A phenylalanine in a loop of the target, an acetyltransferase from Staphylococcus, lies where a helix and two strands of a 77-residue minibinder converge. Its ring borders a nonpolar patch with charged and polar residues nearby.

Target sequence: MTIRCAKDNELKLINKVIPKLFKEAMMVNFDLSDASLRDMSNQLLLQGAKYYVLIEENICKGFVLIDKKTDYLEQQDYGFIYELYVFEGYRRQGFAKKLIYFVNDFFKSQHIGEVRLNVNVQNKARLLYEKVGFQERNITMSMKVVE

Starting binder: MVEEFKVELENSPELFFFHPYLENRIDKLLKEVPGVKLVEVTLYKRKDKDGKPYILAVVRFFDKNGKQTGEFLIELR

Co-folded model of the target and the binder:
Amino acid sequence: MTIRCAKDNELKLINKVIPKLFKEAMMVNFDLSDASLRDMSNQLLLQGAKYYVLIEENICKGFVLIDKKTDYLEQQDYGFIYELYVFEGYRRQGFAKKLIYFVNDFFKSQHIGEVRLNVNVQNKARLLYEKVGFQERNITMSMKVVE
Amino acid sequence: MVEEFKVELENSPELFFFHPYLENRIDKLLKEVPGVKLVEVTLYKRKDKDGKPYILAVVRFFDKNGKQTGEFLIELR
Repeated sequence: MTIRCAKDNELKLINKVIPKLFKEAMMVNFDLSDASLRDMSNQLLLQGAKYYVLIEENICKGFVLIDKKTDYLEQQDYGFIYELYVFEGYRRQGFAKKLIYFVNDFFKSQHIGEVRLNVNVQNKARLLYEKVGFQERNITMSMKVVE
Repeated sequence: MVEEFKVELENSPELFFFHPYLENRIDKLLKEVPGVKLVEVTLYKRKDKDGKPYILAVVRFFDKNGKQTGEFLIELR
């Protein structure tokens, strides 16, 4: 098992699943085109974010898109997980947890002591994130206005 | 040095998901405008003339006296 920076062949594979990744992560039906969703991820690559892929037996099992970010209010850097994905057929085998541990070690080696992500409260991946040590920082709440 | 960062989500709280995807562009703008103390980002769902949806981010910069020192439009299409 190896986790490494994605090469061009894995980037093509990743690009194909980006619309599915967004639809799963958002938990809502949002009408942006597949091309728009792919472009948002591609713009992050142009700005310095990088995909890392988990390879086992020469098969890409999953990936993560990460970058360093600055919290201007706290005046410190933190690692950020933009995208975390395990391909269908490989889920529930601990690959997401292994990708998260890689991310923790990656930012630890850069002397960054915190990793953050955003997740929809209804997304069951939240349970995994809590088990591996993520804690809630912010919650967006809404109330429908009653007529 | 930025002291406050506000994000407004025009009746569409799911738009907060896209905020991290915009932050790198905002960071570049912050490097070009001195003295920014407050950043205000408003995300809108919009449709173009053909009815195709996109996200518009209106980014406003304010200095320590509350004066607007910048306004930028970023489109996610």

This residue is the target's Phe30, and the patch includes Phe22, Met26, Leu32 and Met40. The binder's first helix runs across it and on toward target Lys69 and Tyr72. All structures and effects described here are computed predictions, plausible but untested by experiment. Each mutant is compared with the baseline, the best design so far, and all mutations are in the binder.

## Mutant 1: three consecutive helix residues

F16M, F17Y and F18N together are expected to reduce affinity. In the baseline, binder Phe17 rests on target Phe22, Ala25 and Met26, Phe18 reaches across the nonpolar patch, and Phe16 only grazes the target. The mutant cannot be placed reliably. A polar asparagine amid hydrophobic side chains is a plausible cause, though the three effects cannot be separated.

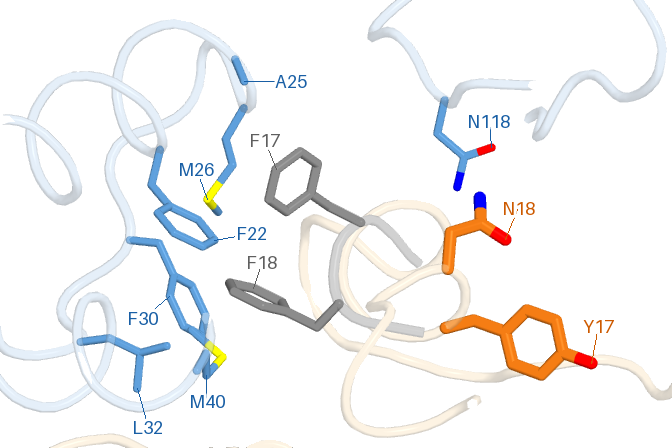
F18N and F17Y overlaid on the baseline pose near target Phe22, Met26 and Phe30, with old side chains gray, new ones orange and target residues blue. In every panel, a dashed line is a polar contact in that particular model; the text goes by what most predictions agree on, which may be fewer bonds.

## Mutant 2: positions 4 and 20

The pair E4D and P20R is also expected to reduce affinity. Binder Pro20, in the helix, lies against target Phe80 and Tyr82, while binder Glu4 hardly reaches target Leu73. No dependable complex emerges, perhaps because a long, charged arginine is hard to fit beside those rings and target Lys69.

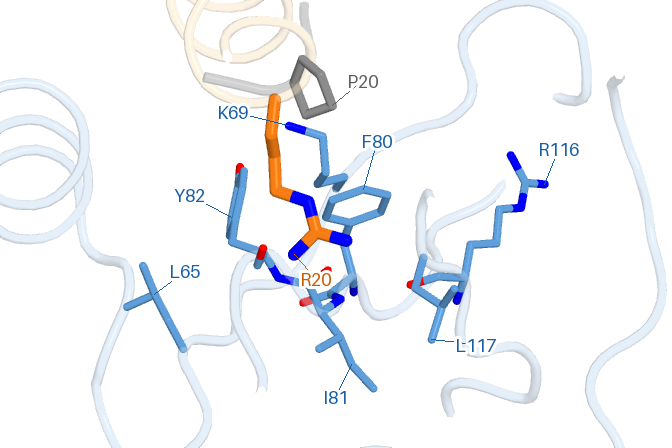
P20R overlaid on the baseline pose, with target Lys69, Phe80 and Tyr82.

## Mutant 3: positions 18 and 23

Reduced affinity is predicted for F18S with E23D. Serine removes the binder ring that contacts target Phe22, Met26 and Met40, and aspartate shortens the side chain that forms a salt bridge with target Lys69. The new contacts are uncertain, but the small, polar serine probably leaves the patch poorly covered.

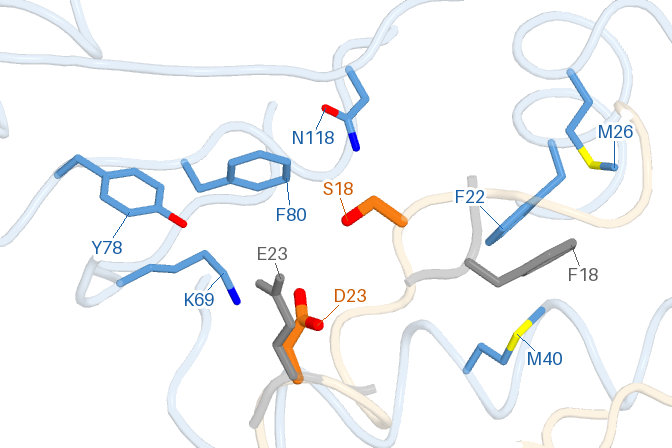
F18S and E23D on the baseline pose, with target Phe22, Met26, Met40 and Lys69.

## Mutant 4: neighbors in the third strand

Combining P53R and Y54L is expected to reduce affinity. Binder Pro53 sits against target Asp31, and binder Tyr54 brushes target Leu32. Arginine might seem a natural partner for the aspartate, yet the mutant has no well-defined binding mode. A nearby opposite charge does not guarantee a useful pairing.

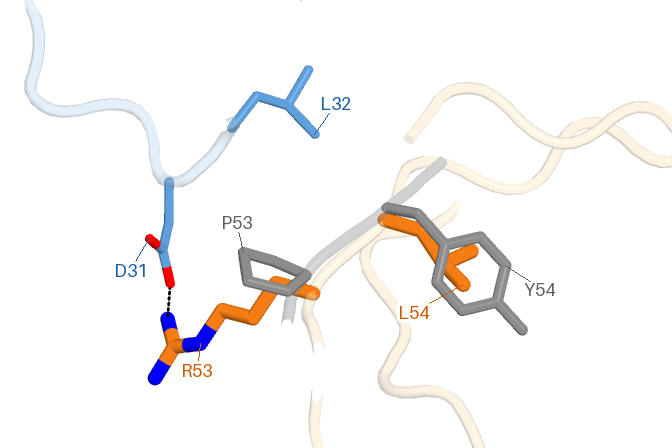
P53R and Y54L beside target Asp31 and Leu32.

## Mutant 5: positions 9 and 20

With L9V and P20Q, predicted affinity is essentially unchanged, and the baseline stands. Binder Gln20 keeps proline's contacts with target Phe80 and Tyr82 and adds a hydrogen bond to Asn118; binder Val9 makes no lasting contact. Elsewhere, binder Lys45 gains a salt bridge to target Asp31, while binder Tyr21 loses its hydrogen bond to target Glu83. The gains and losses may cancel.

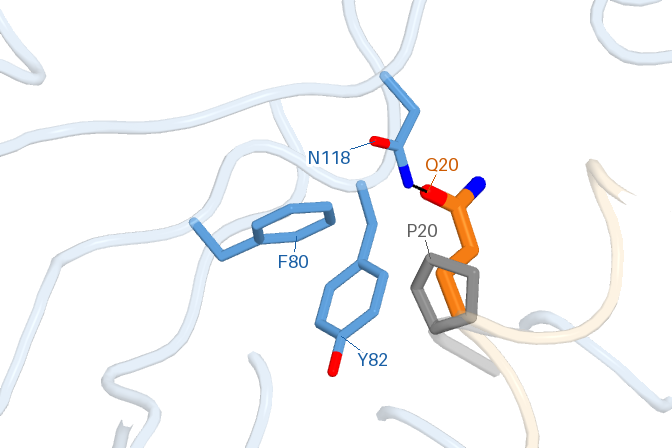
P20Q with target Phe80, Tyr82 and Asn118.

## Mutant 6: three helix aromatics

F16L, F18Y and Y21W are expected to reduce affinity. Binder Phe16 is peripheral, but Phe18 and Tyr21 both contact target Phe22 and Met40, and the tyrosine hydrogen-bonds to target Glu83. The mutant's placement is unresolved. An added hydroxyl at 18 or a larger ring at 21 may disturb a close fit, even though both remain aromatic.

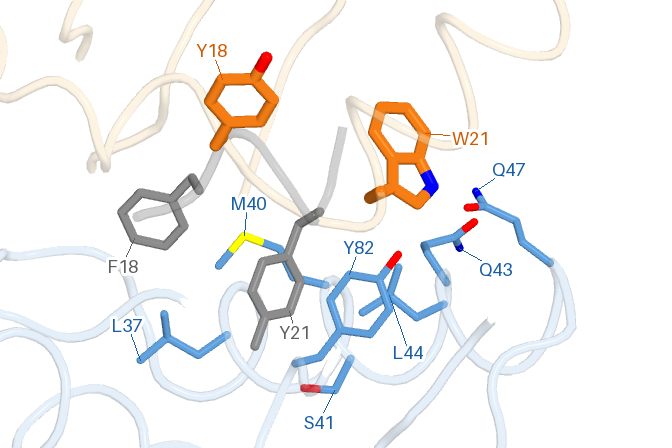
F18Y and Y21W on the baseline pose, with target Leu37, Met40, Leu44 and Tyr82.

## Mutant 7: positions 17, 18 and 25

A reduction in affinity is expected from F17W, F18T and R25Y. Binder Arg25 only skims target Gln43 and Gln47, whereas the two phenylalanines share target Phe22 and Met26. No trustworthy arrangement is found. Threonine presumably cannot fill the space of Phe18, and enlarging its neighbor does not appear to compensate.

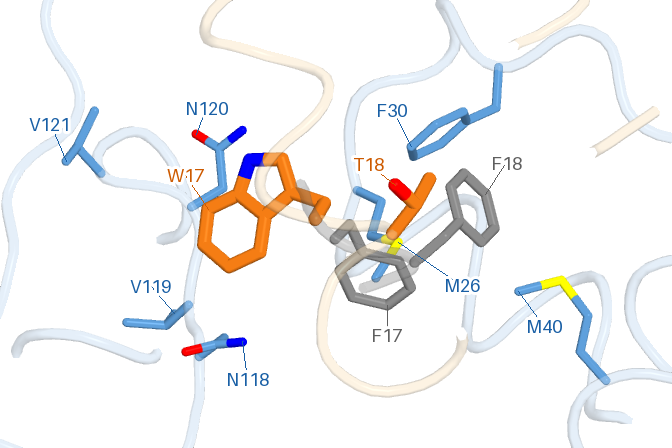
F17W and F18T near target Met26, Phe30, Met40 and Val119.

## Mutant 8: positions 4 and 55

E4K with I55L is predicted to reduce affinity. Binder Ile55 presses on target Phe30 and Leu32 from the third strand, while binder Glu4 lies at the margin. Leucine branches differently and favors strands less than isoleucine, which may matter. Without a reliable complex, the charge reversal at position 4 remains another explanation.

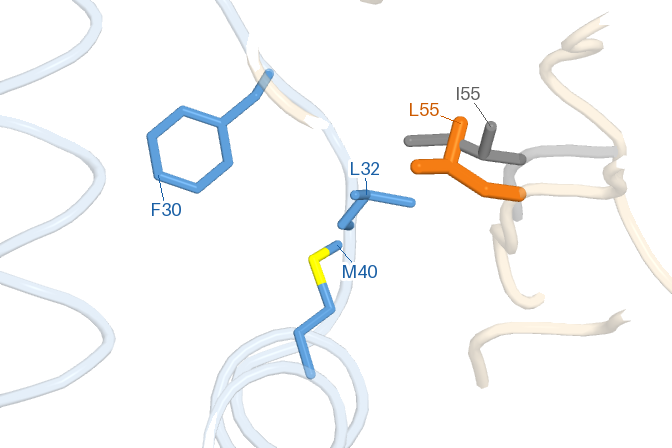
I55L with target Phe30, Leu32 and Met40.

## Mutant 9: positions 27 and 76

D27W and L76Q are expected to enhance affinity, and both enter the baseline. In the fourth strand, binder Gln76 retains leucine's contact with target Met40 and adds a hydrogen bond to Asp39, apparently suiting a boundary between nonpolar and charged surface. In the helix, binder Trp27 gives up aspartate's hydrogen bond to target Tyr72 but offers that residue a broad ring.

Other contacts adjust: binder Phe18 reaches target Leu37, binder Tyr21 bonds to the backbone of target Tyr82, and binder Asn24 trades packing against target Gln47 for a hydrogen bond to Lys69. Neither mutation can be credited alone.

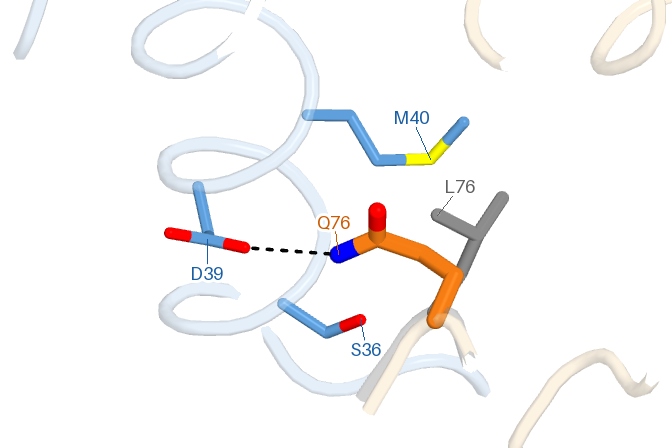
L76Q with target Ser36, Asp39 and Met40.

## Mutant 10: positions 14, 53 and 76

E14I, P53K and Q76W are expected to reduce affinity sharply. In the baseline, binder Glu14 lies against target Val28 and Phe30, and binder Pro53 against target Asp31. The mutant's contacts cannot be established. Replacing the amide that bonds to target Asp39 with a bulky ring may contribute, as may another long cation at 53.

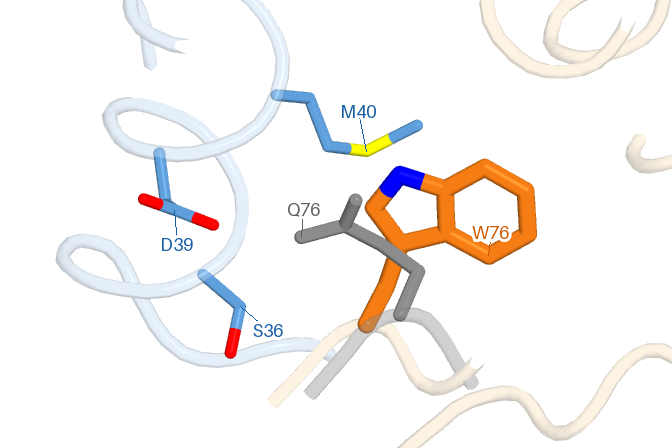
Q76W beside target Ser36, Asp39 and Met40.

## Mutant 11: two helix glutamates

A large reduction in affinity is predicted for E14Y with E23D. The original binder residues serve separate regions, Glu14 at target Val28 and Phe30, and Glu23 in the salt bridge to target Lys69. The mutant settles into no credible position, and the contacts do not explain so large a loss.

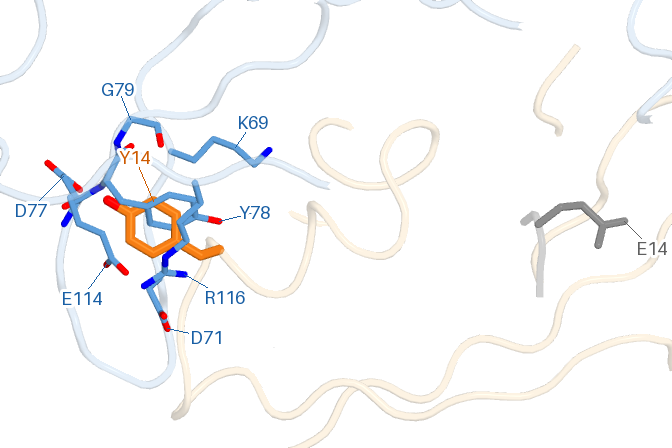
The E14Y mutant on the baseline pose, with target Lys69, Asp71 and Tyr78 drawn.

## Mutant 12: positions 14, 19 and 53

E14Y, H19F and P53I are expected to enhance affinity greatly, and all three are carried forward. Binder Tyr14 adds target Met26 to the existing contacts with Val28 and Phe30. Binder Ile53 keeps target Asp31 and gains Leu32, and binder Lys45 now hydrogen-bonds to the backbone of target Phe30. Binder position 19 has no stable target contact before or after.

The binder seems to enclose the target loop more fully. Since E14Y also occurs in mutant 11, however, it does not ensure a gain regardless of its companions.

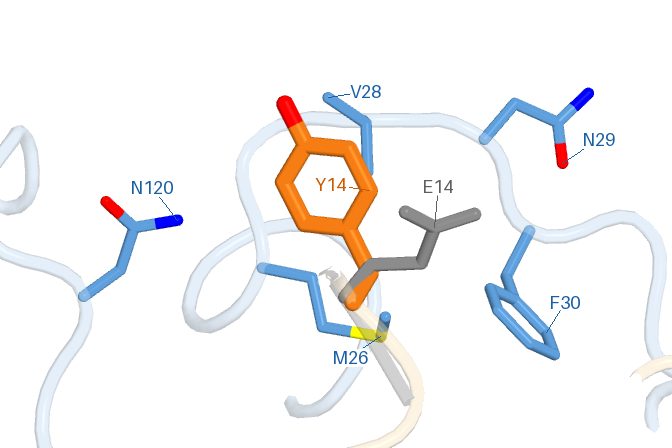
E14Y with target Met26, Val28 and Phe30.

## Mutant 13: positions 23 and 69

E23D and T69L leave expected affinity about level, and neither is retained. Binder Asp23 preserves the salt bridge to target Lys69, while the binder's own position 69 makes no steady contact. Binder Tyr21 loses its packing against target Glu83. The shorter acid is tolerated here, which cautions against blaming it alone for mutants 3 and 11.

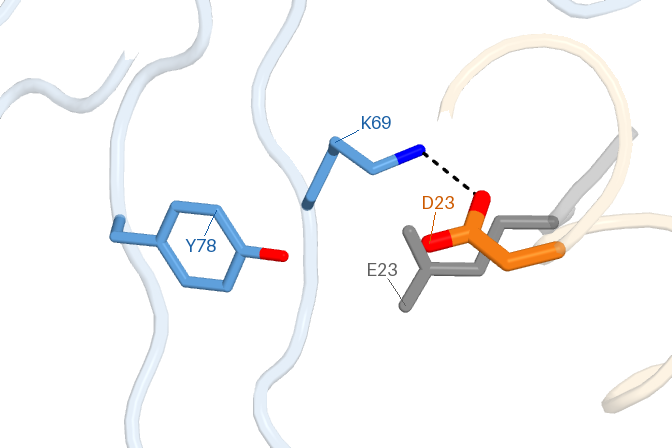
E23D with target Lys69 and Tyr78.

## Mutant 14: positions 3 and 21

Together, E3P and Y21L are expected to reduce affinity substantially. Binder Leu21 still touches target Met40 and Leu44 and picks up Gln43, but loses Phe22 and the hydrogen bonds to Glu83 and the Tyr82 backbone. Binder Pro3 loses a marginal contact with target Leu73.

Binder Tyr14, Phe18 and Lys45 also shed contacts, despite gains such as binder Val2 against target Tyr72 and Leu73. Hydrophobicity alone seems insufficient to replace tyrosine's reach and polar tip.

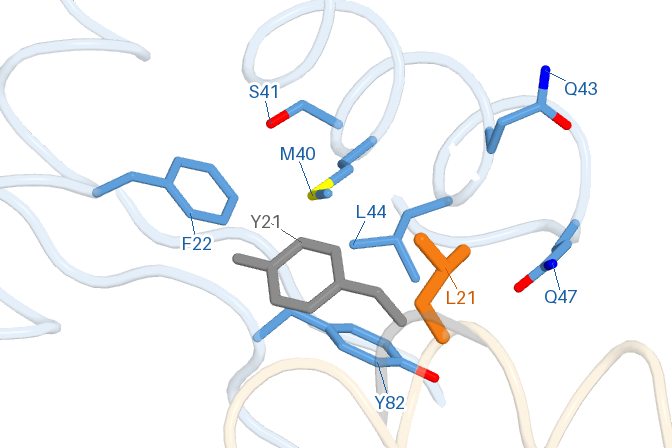
Y21L among target Phe22, Met40, Gln43 and Leu44.

## Mutant 15: positions 1 and 10

Enhanced affinity is expected from M1Q with E10K, making this mutant the baseline. Binder Gln1, like methionine, only grazes target Gln75, and binder position 10 in the first strand has no persistent contact in either form. The contacts do not explain the gain; an effect of overall charge or folding is conjecture.

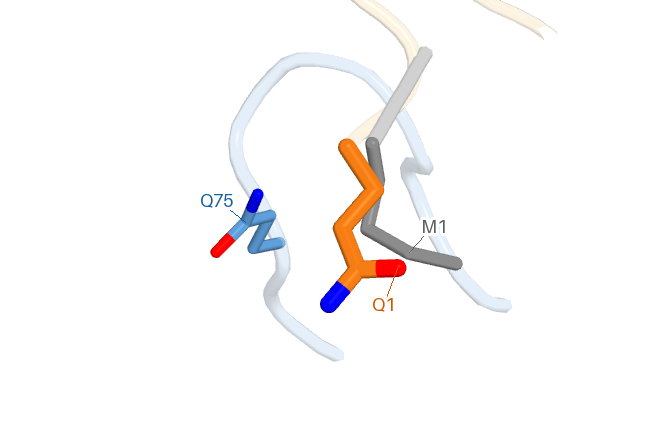
M1Q beside target Gln75.

## Mutant 16: positions 17, 53 and 76

F17Y, I53V and Q76Y are predicted to reduce affinity steeply. Binder Tyr17 keeps target Met26 but shifts from Val119 and Asn120 to Phe22 and Ala25. Binder Tyr76 contacts target Met40 and Gln43 without the hydrogen bond to Asp39. Binder Val53 keeps isoleucine's partners, while binder Leu30 leaves target Tyr72. The shifted ring and lost bond are both plausible contributors.

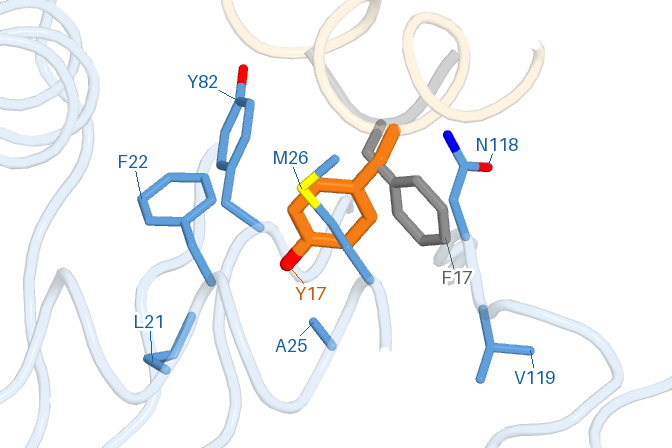
F17Y with target Phe22, Ala25, Met26 and Val119.

## Mutant 17: positions 21 and 30

Affinity is expected to be much reduced by Y21R and L30A. Binder Tyr21 nestles among target Phe22, Met40, Leu44 and Tyr82, and binder Leu30 leans on target Tyr72. No convincing complex results. Although arginine could in principle pair with target Glu83, burying its charge may be costly, and alanine offers less packing surface than leucine.

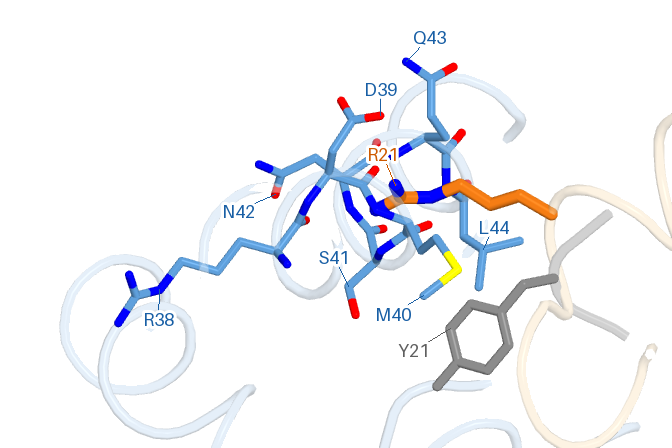
Y21R on the baseline pose, with target Met40, Gln43 and Leu44.

## Mutant 18: positions 21 and 23

Y21N with E23R is likewise expected to reduce affinity severely. Asparagine lacks the ring and length with which binder Tyr21 reaches target Glu83, and arginine replaces the acidic partner of target Lys69 with a like charge. The bound geometry is indeterminate, and either mutation could account for the loss.

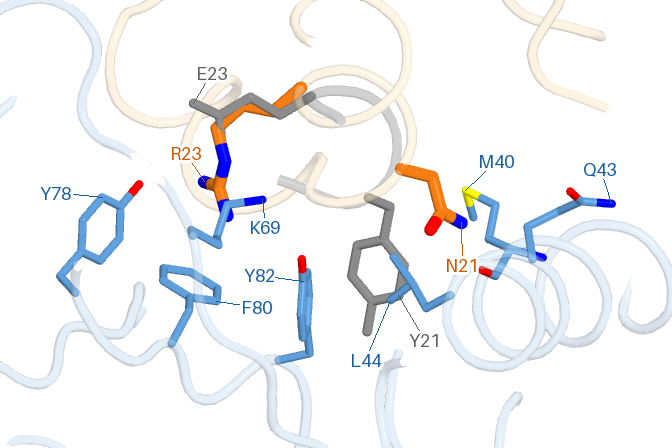
Y21N and E23R on the baseline pose, with target Met40, Leu44, Lys69 and Tyr82.

## What the site favors

The best design is mutant 15, which carries M1Q, E10K, E14Y, H19F, D27W, P53I and L76Q. Its interface is modelled with confidence, and its predicted affinity is far above that of the starting binder.

Final binder: QVEEFKVELKNSPYLFFFFPYLENRIWKLLKEVPGVKLVEVTLYKRKDKDGKIYILAVVRFFDKNGKQTGEFLIEQR

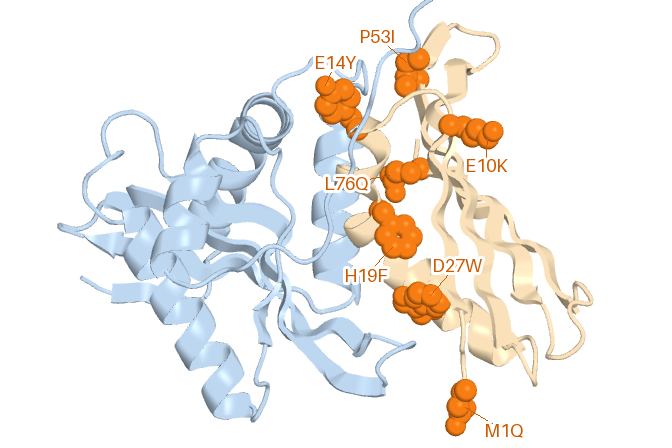
The whole final complex, with the target pale blue, the binder pale orange and side chains that differ from the start as orange spheres.

The predictions favor an aromatic helix face at the center of the interface. Binder Phe18 covers the nonpolar patch around target Phe30 and Met40, supported by binder Phe17 on target Met26. Binder Tyr21 combines ring packing with a hydrogen bond to target Glu83. Every mutant altering these positions has lower predicted affinity, although each also carries other mutations.

Around the target's Phe30 loop, the favored binder combination is Tyr14, Ile53 and Ile55 for packing, with Lys45 bonding to the loop backbone. Elsewhere on the binder, the predictions favor proline or glutamine at 20 against target Phe80 and Tyr82, and an acid at 23 facing target Lys69, with glutamate the safer choice. They also favor the joint presence of binder Trp27 against target Tyr72 and binder Gln76 between target Met40 and Asp39.

The changes to avoid, judging from the combinations modelled, are small or polar replacements at binder position 18, loss of tyrosine at 21, larger rings at 17 and 18, aromatics at 76, and positive charges at 20, 23 or 53.